# Side-chain replacements in a minibinder against a *Thermaurantimonas aggregans* thioesterase

The target was a thioesterase from *Thermaurantimonas aggregans*, possibly a single domain of the full protein. Its binding site comprised the N-terminal segment and first helix, a short stretch of strand, and a later helix with its following loop.

Target sequence: MEISKEELLRKFNERSRTTLMDTLHIQYTDVGPDYLVAEMPVGPQVHQPYGVLHGGATAALAESVGSAASALHIDRNTQQVYGIEISCNHLRSISEGKVVATAKAIHLGRSTHLWEIEVRDTEGKLISHCKLTNMVVSKRN

Starting minibinder, 68 residues: STFSFKGMSPRNTVIMIYQVYFLDQNADEIAAIVKGAGKDVAAELKRMAKNMPKEDKELAKRVLELAQ

Predicted starting complex, target first:
């Protein structure tokens, strides 16, 4: 059984219209059963005052890709996902180009999802290492 | 391009089908996917359809009829 990556990515990118993801120009670029990939351009719009990528913009990218990845694993009619914790270690500076965030599942439980997010430049160098904990809750009628 | 959900639970398979295809409301395409996925996935679609909005319930019913 096979499912279209293009259709799934289109849906995630359409959901990003008029949101923070659109403001930061975050685009989802690859997807699989337990991972999701997004990219974000690096330039003045996401710089901190000394001209490098703001760690907060990186955290927003990580939260976005990790939360979208959780959506692949819930029934939207009966469940919701809330981010409850994110940690980010910013290990390398970058001032231009783009960063690529890969969310990979560590744990997909009934009530808790844990994602590891690696943020890399286009040469594969690690910019930040992040983890996101999402809580899965039931909707009421 | 495509990717396989081989080895996924029936529930996760239905979640993915619902996410990708129900917006487009293409009953024939969805039915072909459900038929290829097997009876366990069809049964799970029927079960999960109980909690869907009315339009999606009607699509799921049509899909299940076509996938027989």
């Amino acid at each position: 059984m096979e499912i279209s990556k293009e259709e799934l990515l289109r849906k995630f990118n359409e959901r990003s219209r008029t949101t923070l993801m659109d403001t930061l120009h975050i685009q989802y670029t690859d997807v699989g059963p337990d991972y999701l990939v997004a990219e974000m351009p690096v330039g003045p719009q996401v710089h901190q005052p000394y001209g490098v990528l703001h760690g907060g913009a990186t955290a927003a990218l990580a939260e976005s890709v990790g939360s979208a990845a959780s959506a692949l694993h819930i029934d939207r009619n009966t469940q919701q996902v809330y981010g409850i914790e994110i940690s980010c270690n910013h290990l390398r500076s970058i001032s231009e180009g783009k960063v690529v965030a890969t969310a990979k599942a560590i744990h997909l439980g009934r009530s808790t999802h844990l994602w590891e997010i690696e943020v890399r430049d286009t040469e594969g160098k690690l910019i930040s290492h992040c983890k996101l904990t999402n809580m899965v809750v039931s909707k009421r009628n | 391009s495509t990717f396989s959900f081989k080895g996924m639970s029936p529930r996760n398979t239905v979640i993915m089908i619902y996410q990708v295809y129900f917006l487009d409301q293409n009953a024939d395409e969805i039915a072909a996917i459900v038929k290829g996925a097997g009876k366990d996935v069809a049964a799970e679609l029927k079960r999960m359809a109980k909690n869907m909005p009315k339009e999606d319930k009607e699509l799921a019913k049509r899909v299940l009829e076509l996938a027989q």

All structures and binding effects were predicted computationally, not measured. Each mutant was made from, and compared with, the best design up to that point, termed the baseline.

## N12G

Binder Asn12, in helix 1, grazed target His73. Replacing it with glycine lowered predicted affinity. Gly12 made no stable target contact and may also have loosened the helix.

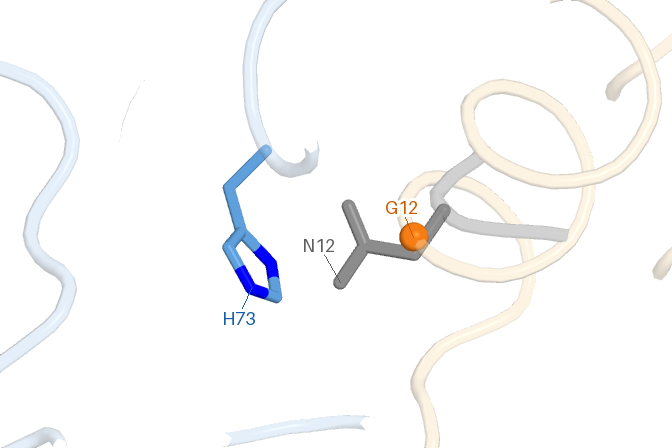
N12G near target His73, with the old side chain gray, the new one orange and target residues blue, as in all close-ups. Dashes in these pictures mark polar contacts in a single prediction; the text counts only contacts that most of the models share.

## S4F

Binder Ser4, in the N-terminal loop, lightly touched target Met1 and Glu2. Predicted affinity was lower with phenylalanine. The mutant could not be placed reliably, leaving the cause unresolved.

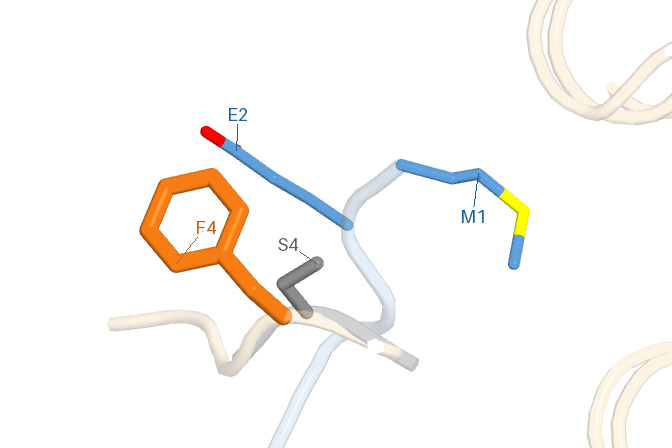
S4F beside target Met1 and Glu2.

## L23W

Binder Leu23, in helix 1, made only marginal contact with target Lys11. Tryptophan gave much higher predicted affinity. Trp23 packed against target Glu14 and Arg15, while binder Val20 and Tyr21 gained contact with target Lys11. The broad indole ring probably covered these long charged side chains better than leucine could. This mutant became the baseline.

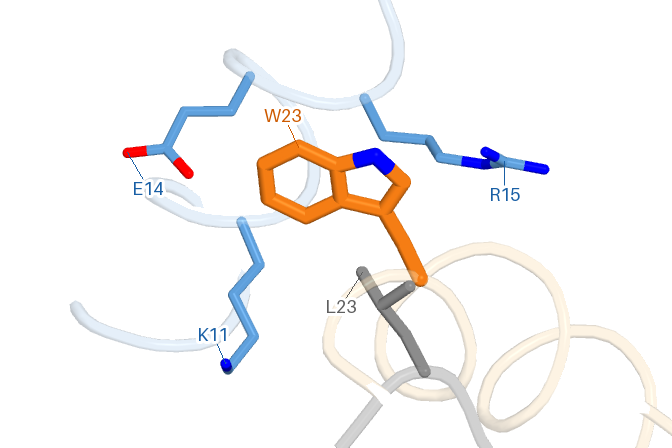
L23W with target Lys11, Glu14 and Arg15.

## Q19R

Binder Gln19, in helix 1, hydrogen-bonded to target Arg76 and the backbone of target Ala71. With arginine, predicted affinity fell sharply. Arg19 kept the backbone bond but lay close to both target Arg15 and Arg76, suggesting repulsion in this pose. Binder Trp23 also lost contact with target Glu14.

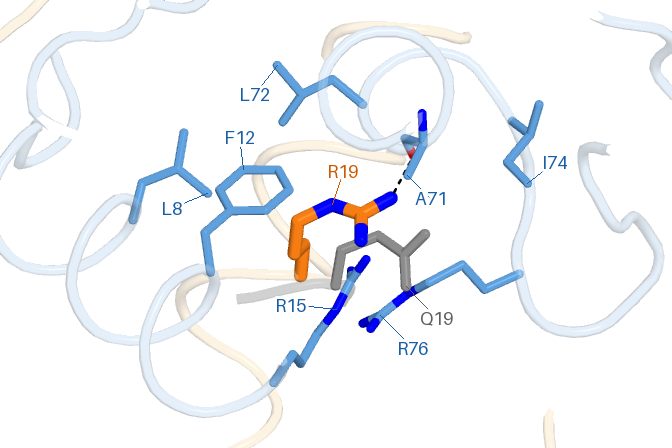
Q19R among target Arg15, Ala71, Arg76 and their neighbors.

## W23D

Binder Trp23 rested on target Glu14 and Arg15. The aspartate mutant had far lower predicted affinity. Asp23 formed salt bridges with target Lys11 and Arg76, but binder Val20 and Tyr21 lost their packing on target Lys11. Charge pairing apparently could not substitute for the large ring.

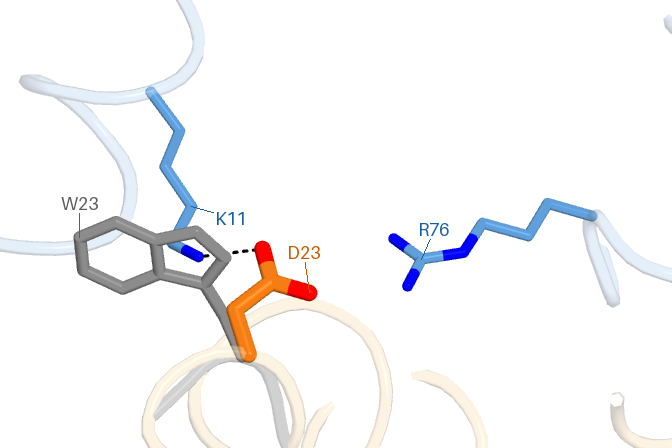
W23D with target Lys11 and Arg76, the old binder overlaid on the new pose.

## N12Q + Q19R + D28E + M52Y

In the binder, Asn12 grazed target His73, Gln19 bonded to target Ala71 and Arg76, Asp28 had no stable contact, and Met52 brushed target Asn77. Together, the replacements raised predicted affinity.

Gln12 hydrogen-bonded to the target Pro33 backbone and packed on Pro33 and His73. Arg19 retained the bond to target Ala71 and lay near Arg76, but was no longer close to Arg15. Glu28 and Tyr52 added no contacts. Binder Met8 gained packing on target Gly32, as did binder Met16 on target Leu8 and Val31. Glutamine's longer reach plausibly helped, although no replacement could be credited individually. All four entered the baseline, joining L23W.

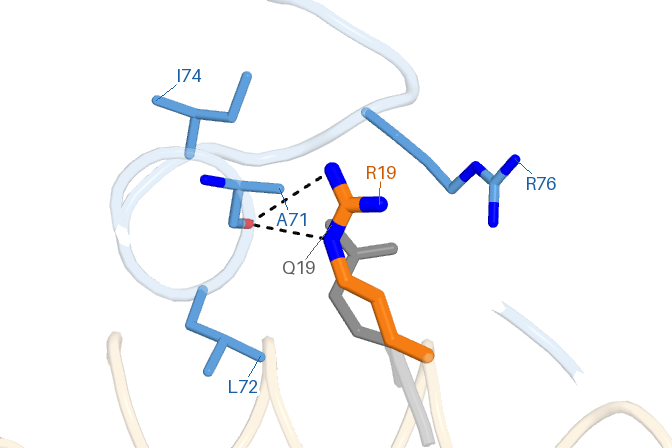
Q19R with target Ala71, Leu72, Ile74 and Arg76.

## W23D in the updated baseline

Binder Trp23 now packed on target Arg15 alone. Aspartate again lowered predicted affinity greatly. Asp23 paired with target Arg76, while binder Met8, Ile15 and Met16 lost packing contacts. The result in both backgrounds suggested that ring packing mattered more here than complementary charge.

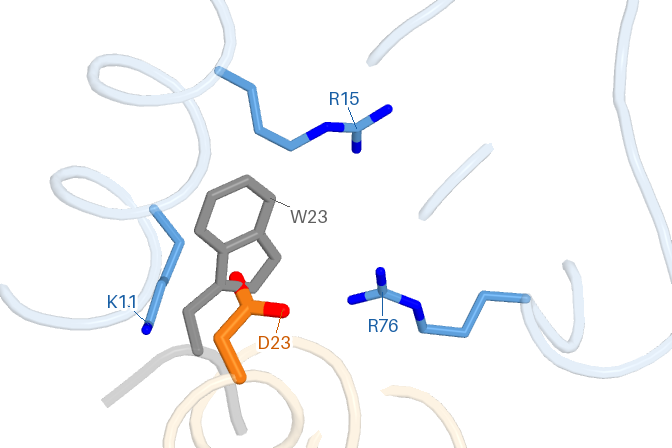
W23D with target Lys11, Arg15 and Arg76.

## F3L + R11Q + R19Q + Y52L

Binder Phe3 paired with the target Ile3 backbone and packed on target Ile3, Lys5, Leu8 and Val31. Binder Arg11 bonded to target Gln79, Arg19 contacted target Ala71 and Arg76, and Tyr52 brushed target Asn77. Predicted affinity was much lower for the combination. No dependable pose emerged, so the contributions could not be separated.

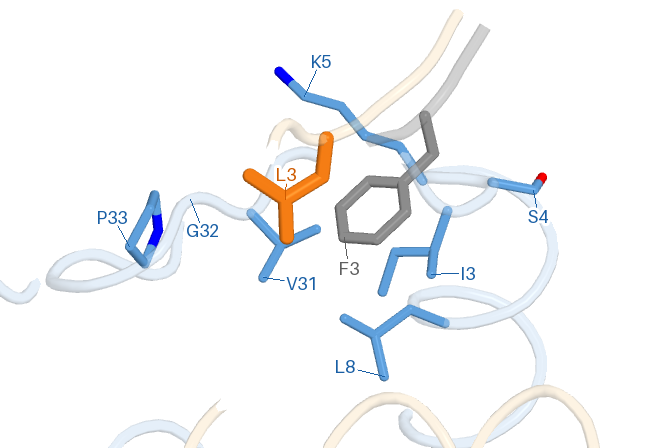
F3L with target Ile3, Lys5, Leu8, Val31 and nearby residues.

## Y18R

Binder Tyr18, in helix 1, packed on target Arg76 and Asn77 and hydrogen-bonded to the latter. Arginine caused a large drop in predicted affinity. The hydrogen bond survived, but the packing did not, and Arg18 lay near target Arg76. Exchanging an aromatic face for a like charge probably explained the loss.

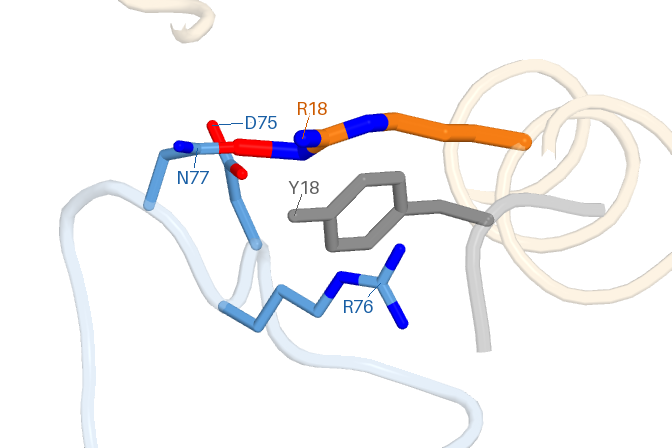
Y18R beside target Asp75, Arg76 and Asn77.

## I15V + Y21H + G36K + M48Q

Binder Ile15 packed on target Leu72, His73 and Ile74, Tyr21 on target Lys11, and Met48 on target Asp75; binder Gly36 grazed target Met1. This mutant had much lower predicted affinity and no well-defined binding mode. Three packing side chains had become smaller or more polar, a possible collective cause.

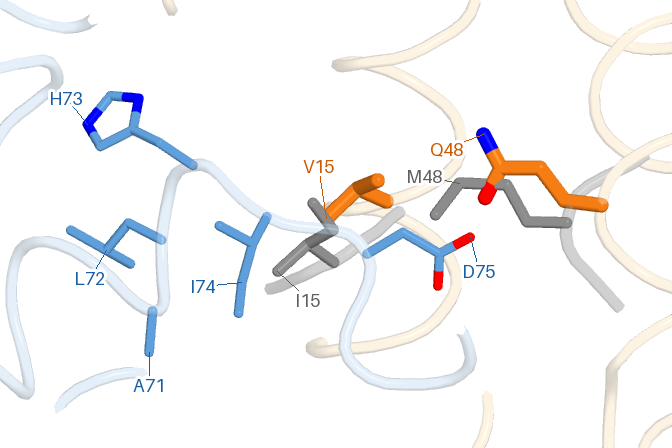
I15V and M48Q along target Ala71 through Asp75.

## I33R

Binder Ile33, in helix 2, packed on target Ile3. Predicted affinity was far lower with arginine. Arg33 traded that hydrophobic contact for a hydrogen bond to the target Glu2 backbone, and binder Arg19 moved near target Arg15. A nonpolar side chain appeared better suited to covering target Ile3.

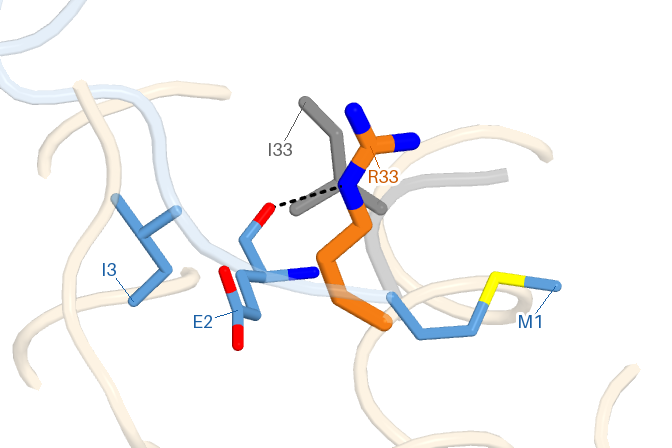
I33R with target Met1, Glu2 and Ile3.

## Q12R + R19E + Y52F + R62K

Binder Gln12 engaged target Pro33 and His73, and Arg19 engaged target Ala71 and Arg76. Binder Tyr52 brushed target Asn77, while Arg62 had no stable contact. The four replacements lowered predicted affinity.

Arg12 hydrogen-bonded to target His73 and the backbones of Pro33 and Leu72, and Glu19 formed salt bridges with target Arg15 and Arg76. However, binder Phe3, Met8 and Met16 lost packing on target Lys5, Gly32 and Val31, respectively. The added polar contacts may not have offset this rearrangement.

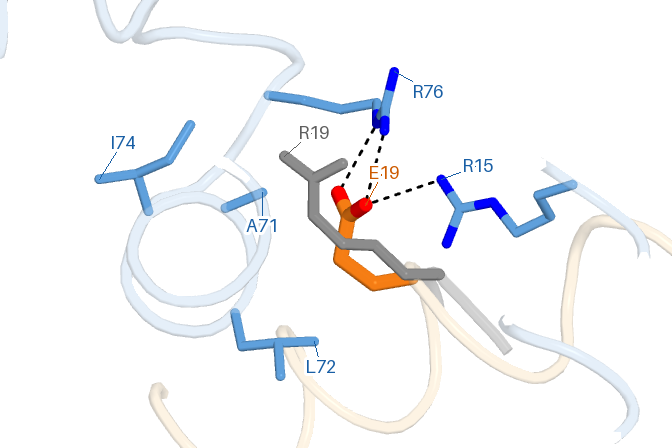
R19E with target Arg15, Ala71, Leu72, Ile74 and Arg76.

## F3K + Q12E + E29F + P53F

Binder Phe3 lay against target Ile3, Lys5, Leu8 and Val31, and Gln12 bonded to the target Pro33 backbone. Binder Glu29 skimmed target Met1 and Lys11, and Pro53 skimmed target Asn77. Predicted affinity dropped steeply, and the mutant's placement was uncertain. Lysine would suit the largely nonpolar patch poorly, and glutamate cannot ordinarily donate a hydrogen bond to a backbone carbonyl, but neither effect was isolated.

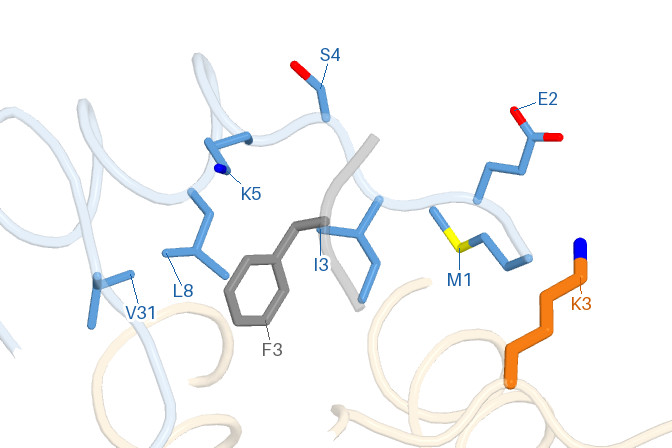
F3K near target Ile3, Lys5, Leu8 and Val31, the mutant overlaid on the baseline pose.

## R19E + E29V + A32R + N51S

Binder Arg19 contacted target Ala71 and Arg76, and Glu29 grazed target Met1 and Lys11. Binder Ala32 packed on target Met1, and Asn51 on target Thr78. The result was much lower predicted affinity. Glu19 paired with target Arg15 and Arg76, but Val29 had no stable contact, and Arg32 and Ser51 retained only glancing ones. Reduced packing at both edges of the interface may have outweighed the salt bridges.

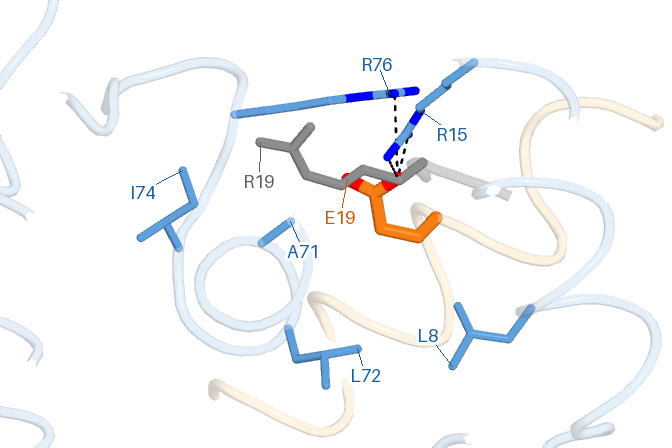
R19E with target Arg15, Arg76 and surrounding residues.

## S1A + V20M + Y21G + N51F

Binder Ser1 hydrogen-bonded to target Lys5 and Glu6, and Val20 packed on target Leu8, Lys11 and Phe12. Binder Tyr21 rested on target Lys11, and Asn51 on target Thr78. Predicted affinity was far lower, with no credible complex to inspect. Removal of the hydroxyl at position 1 and the ring at position 21 were among the possible causes.

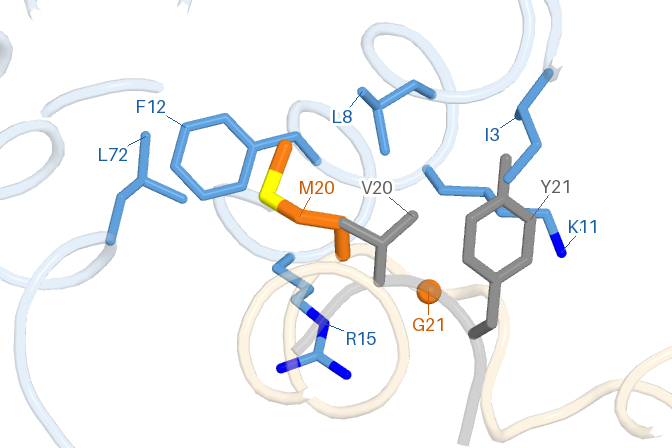
V20M and Y21G with target Leu8, Lys11, Phe12 and their neighbors.

## I15P + R19E + V20I + G36S

Binder Ile15 covered target Leu72 through Ile74, Arg19 contacted target Ala71 and Arg76, and Val20 sat against target Leu8, Lys11 and Phe12. Binder Gly36 grazed target Met1. A large fall in predicted affinity followed, and the binding mode was unresolved. Proline, which lacks a backbone hydrogen-bond donor, may have distorted helix 1, though it was not tested alone.

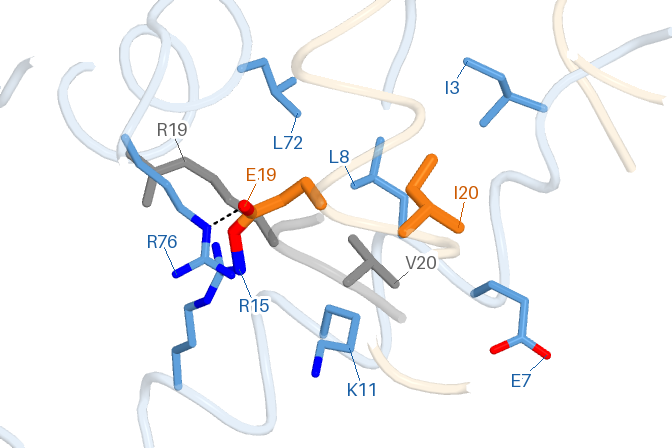
R19E and V20I near target Leu8, Lys11, Arg15 and Arg76.

## F3L

Binder Phe3 combined backbone pairing to target Ile3 with packing on target Ile3, Lys5, Leu8 and Val31. Leucine alone lowered predicted affinity greatly. Leu3 preserved the pairing and touched target Gly32, but no longer reached Leu8. The patch apparently needed the larger ring, and this replacement could have accounted for much of the loss in the earlier combination containing it.

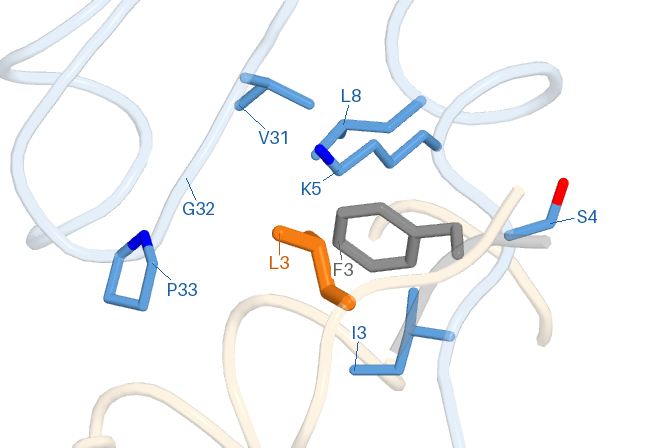
F3L against target Ile3, Lys5, Leu8, Val31 and Gly32.

## R19E

Binder Arg19 bonded to the target Ala71 backbone and packed beside the like-charged target Arg76. Reversing its charge left predicted affinity essentially unchanged, and the baseline was retained. Glu19 gained a salt bridge with target Arg76 and packing on Leu72 but lost the Ala71 bond, while binder Met16 lost contact with target Leu8 and Val31. These effects may have cancelled. The earlier combinations containing R19E therefore probably owed their losses to the accompanying replacements.

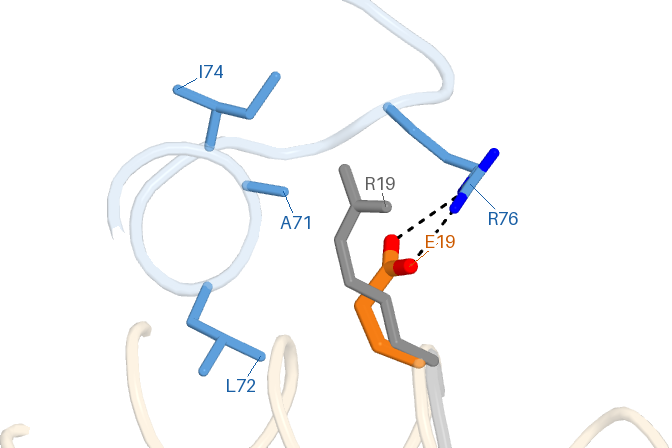
R19E with target Ala71, Leu72, Ile74 and Arg76.

## P53L

Binder Pro53, in the loop after helix 3, made slight contact with target Asn77. The leucine mutant showed much lower predicted affinity. Leu53 only brushed target Asp75 and Asn77, which did not explain the size of the effect. Binder Tyr18 lost its packing on target Arg76, so proline may have helped indirectly by holding the loop in shape.

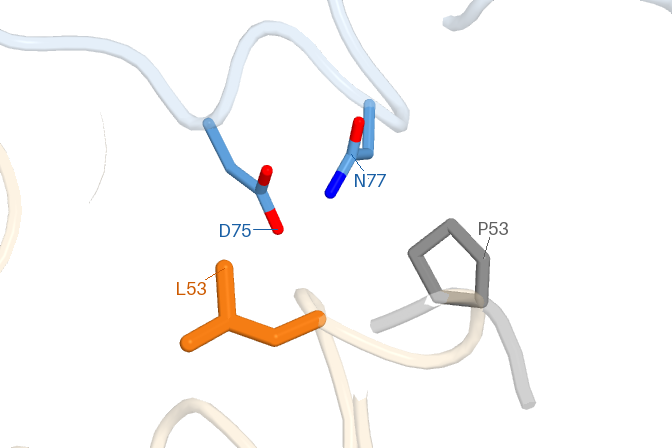
P53L near target Asp75 and Asn77, the old binder overlaid on the new pose.

## Final design and requirements of the site

The best design was N12Q + Q19R + L23W + D28E + M52Y. It had a confidently modelled interface and much higher predicted affinity than the starting minibinder.

Final sequence: STFSFKGMSPRQTVIMIYRVYFWDQNAEEIAAIVKGAGKDVAAELKRMAKNYPKEDKELAKRVLELAQ

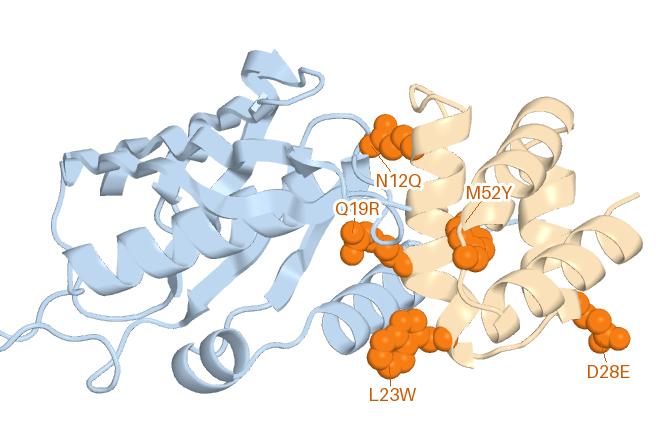
The final complex, with the target pale blue, the binder pale orange and side chains differing from the start as orange spheres.

The predictions favored aromatic side chains at three binder positions: Phe3 on the patch around target Ile3, Leu8 and Val31, Tyr18 against target Arg76 and Asn77, and Trp23 over target Arg15. Single replacements also supported a nonpolar residue at 33, facing target Ile3, and proline at 53. Binder Ile15, Met16 and Val20 supplied further hydrophobic packing, while Ser1, Arg11 and Gln12 supplied hydrogen bonds, although their individual contributions were not established. Position 19 depended on context: arginine was unfavorable when near both target Arg15 and Arg76, yet arginine and glutamate were about equivalent in the final background.

The predictions disfavored shrinking the aromatic anchors, placing arginine at binder position 18 or 33, and introducing glycine at 12 or phenylalanine at 4. Although the site carried several positive charges, they favored covering those side chains with rings over trading that packing for salt bridges.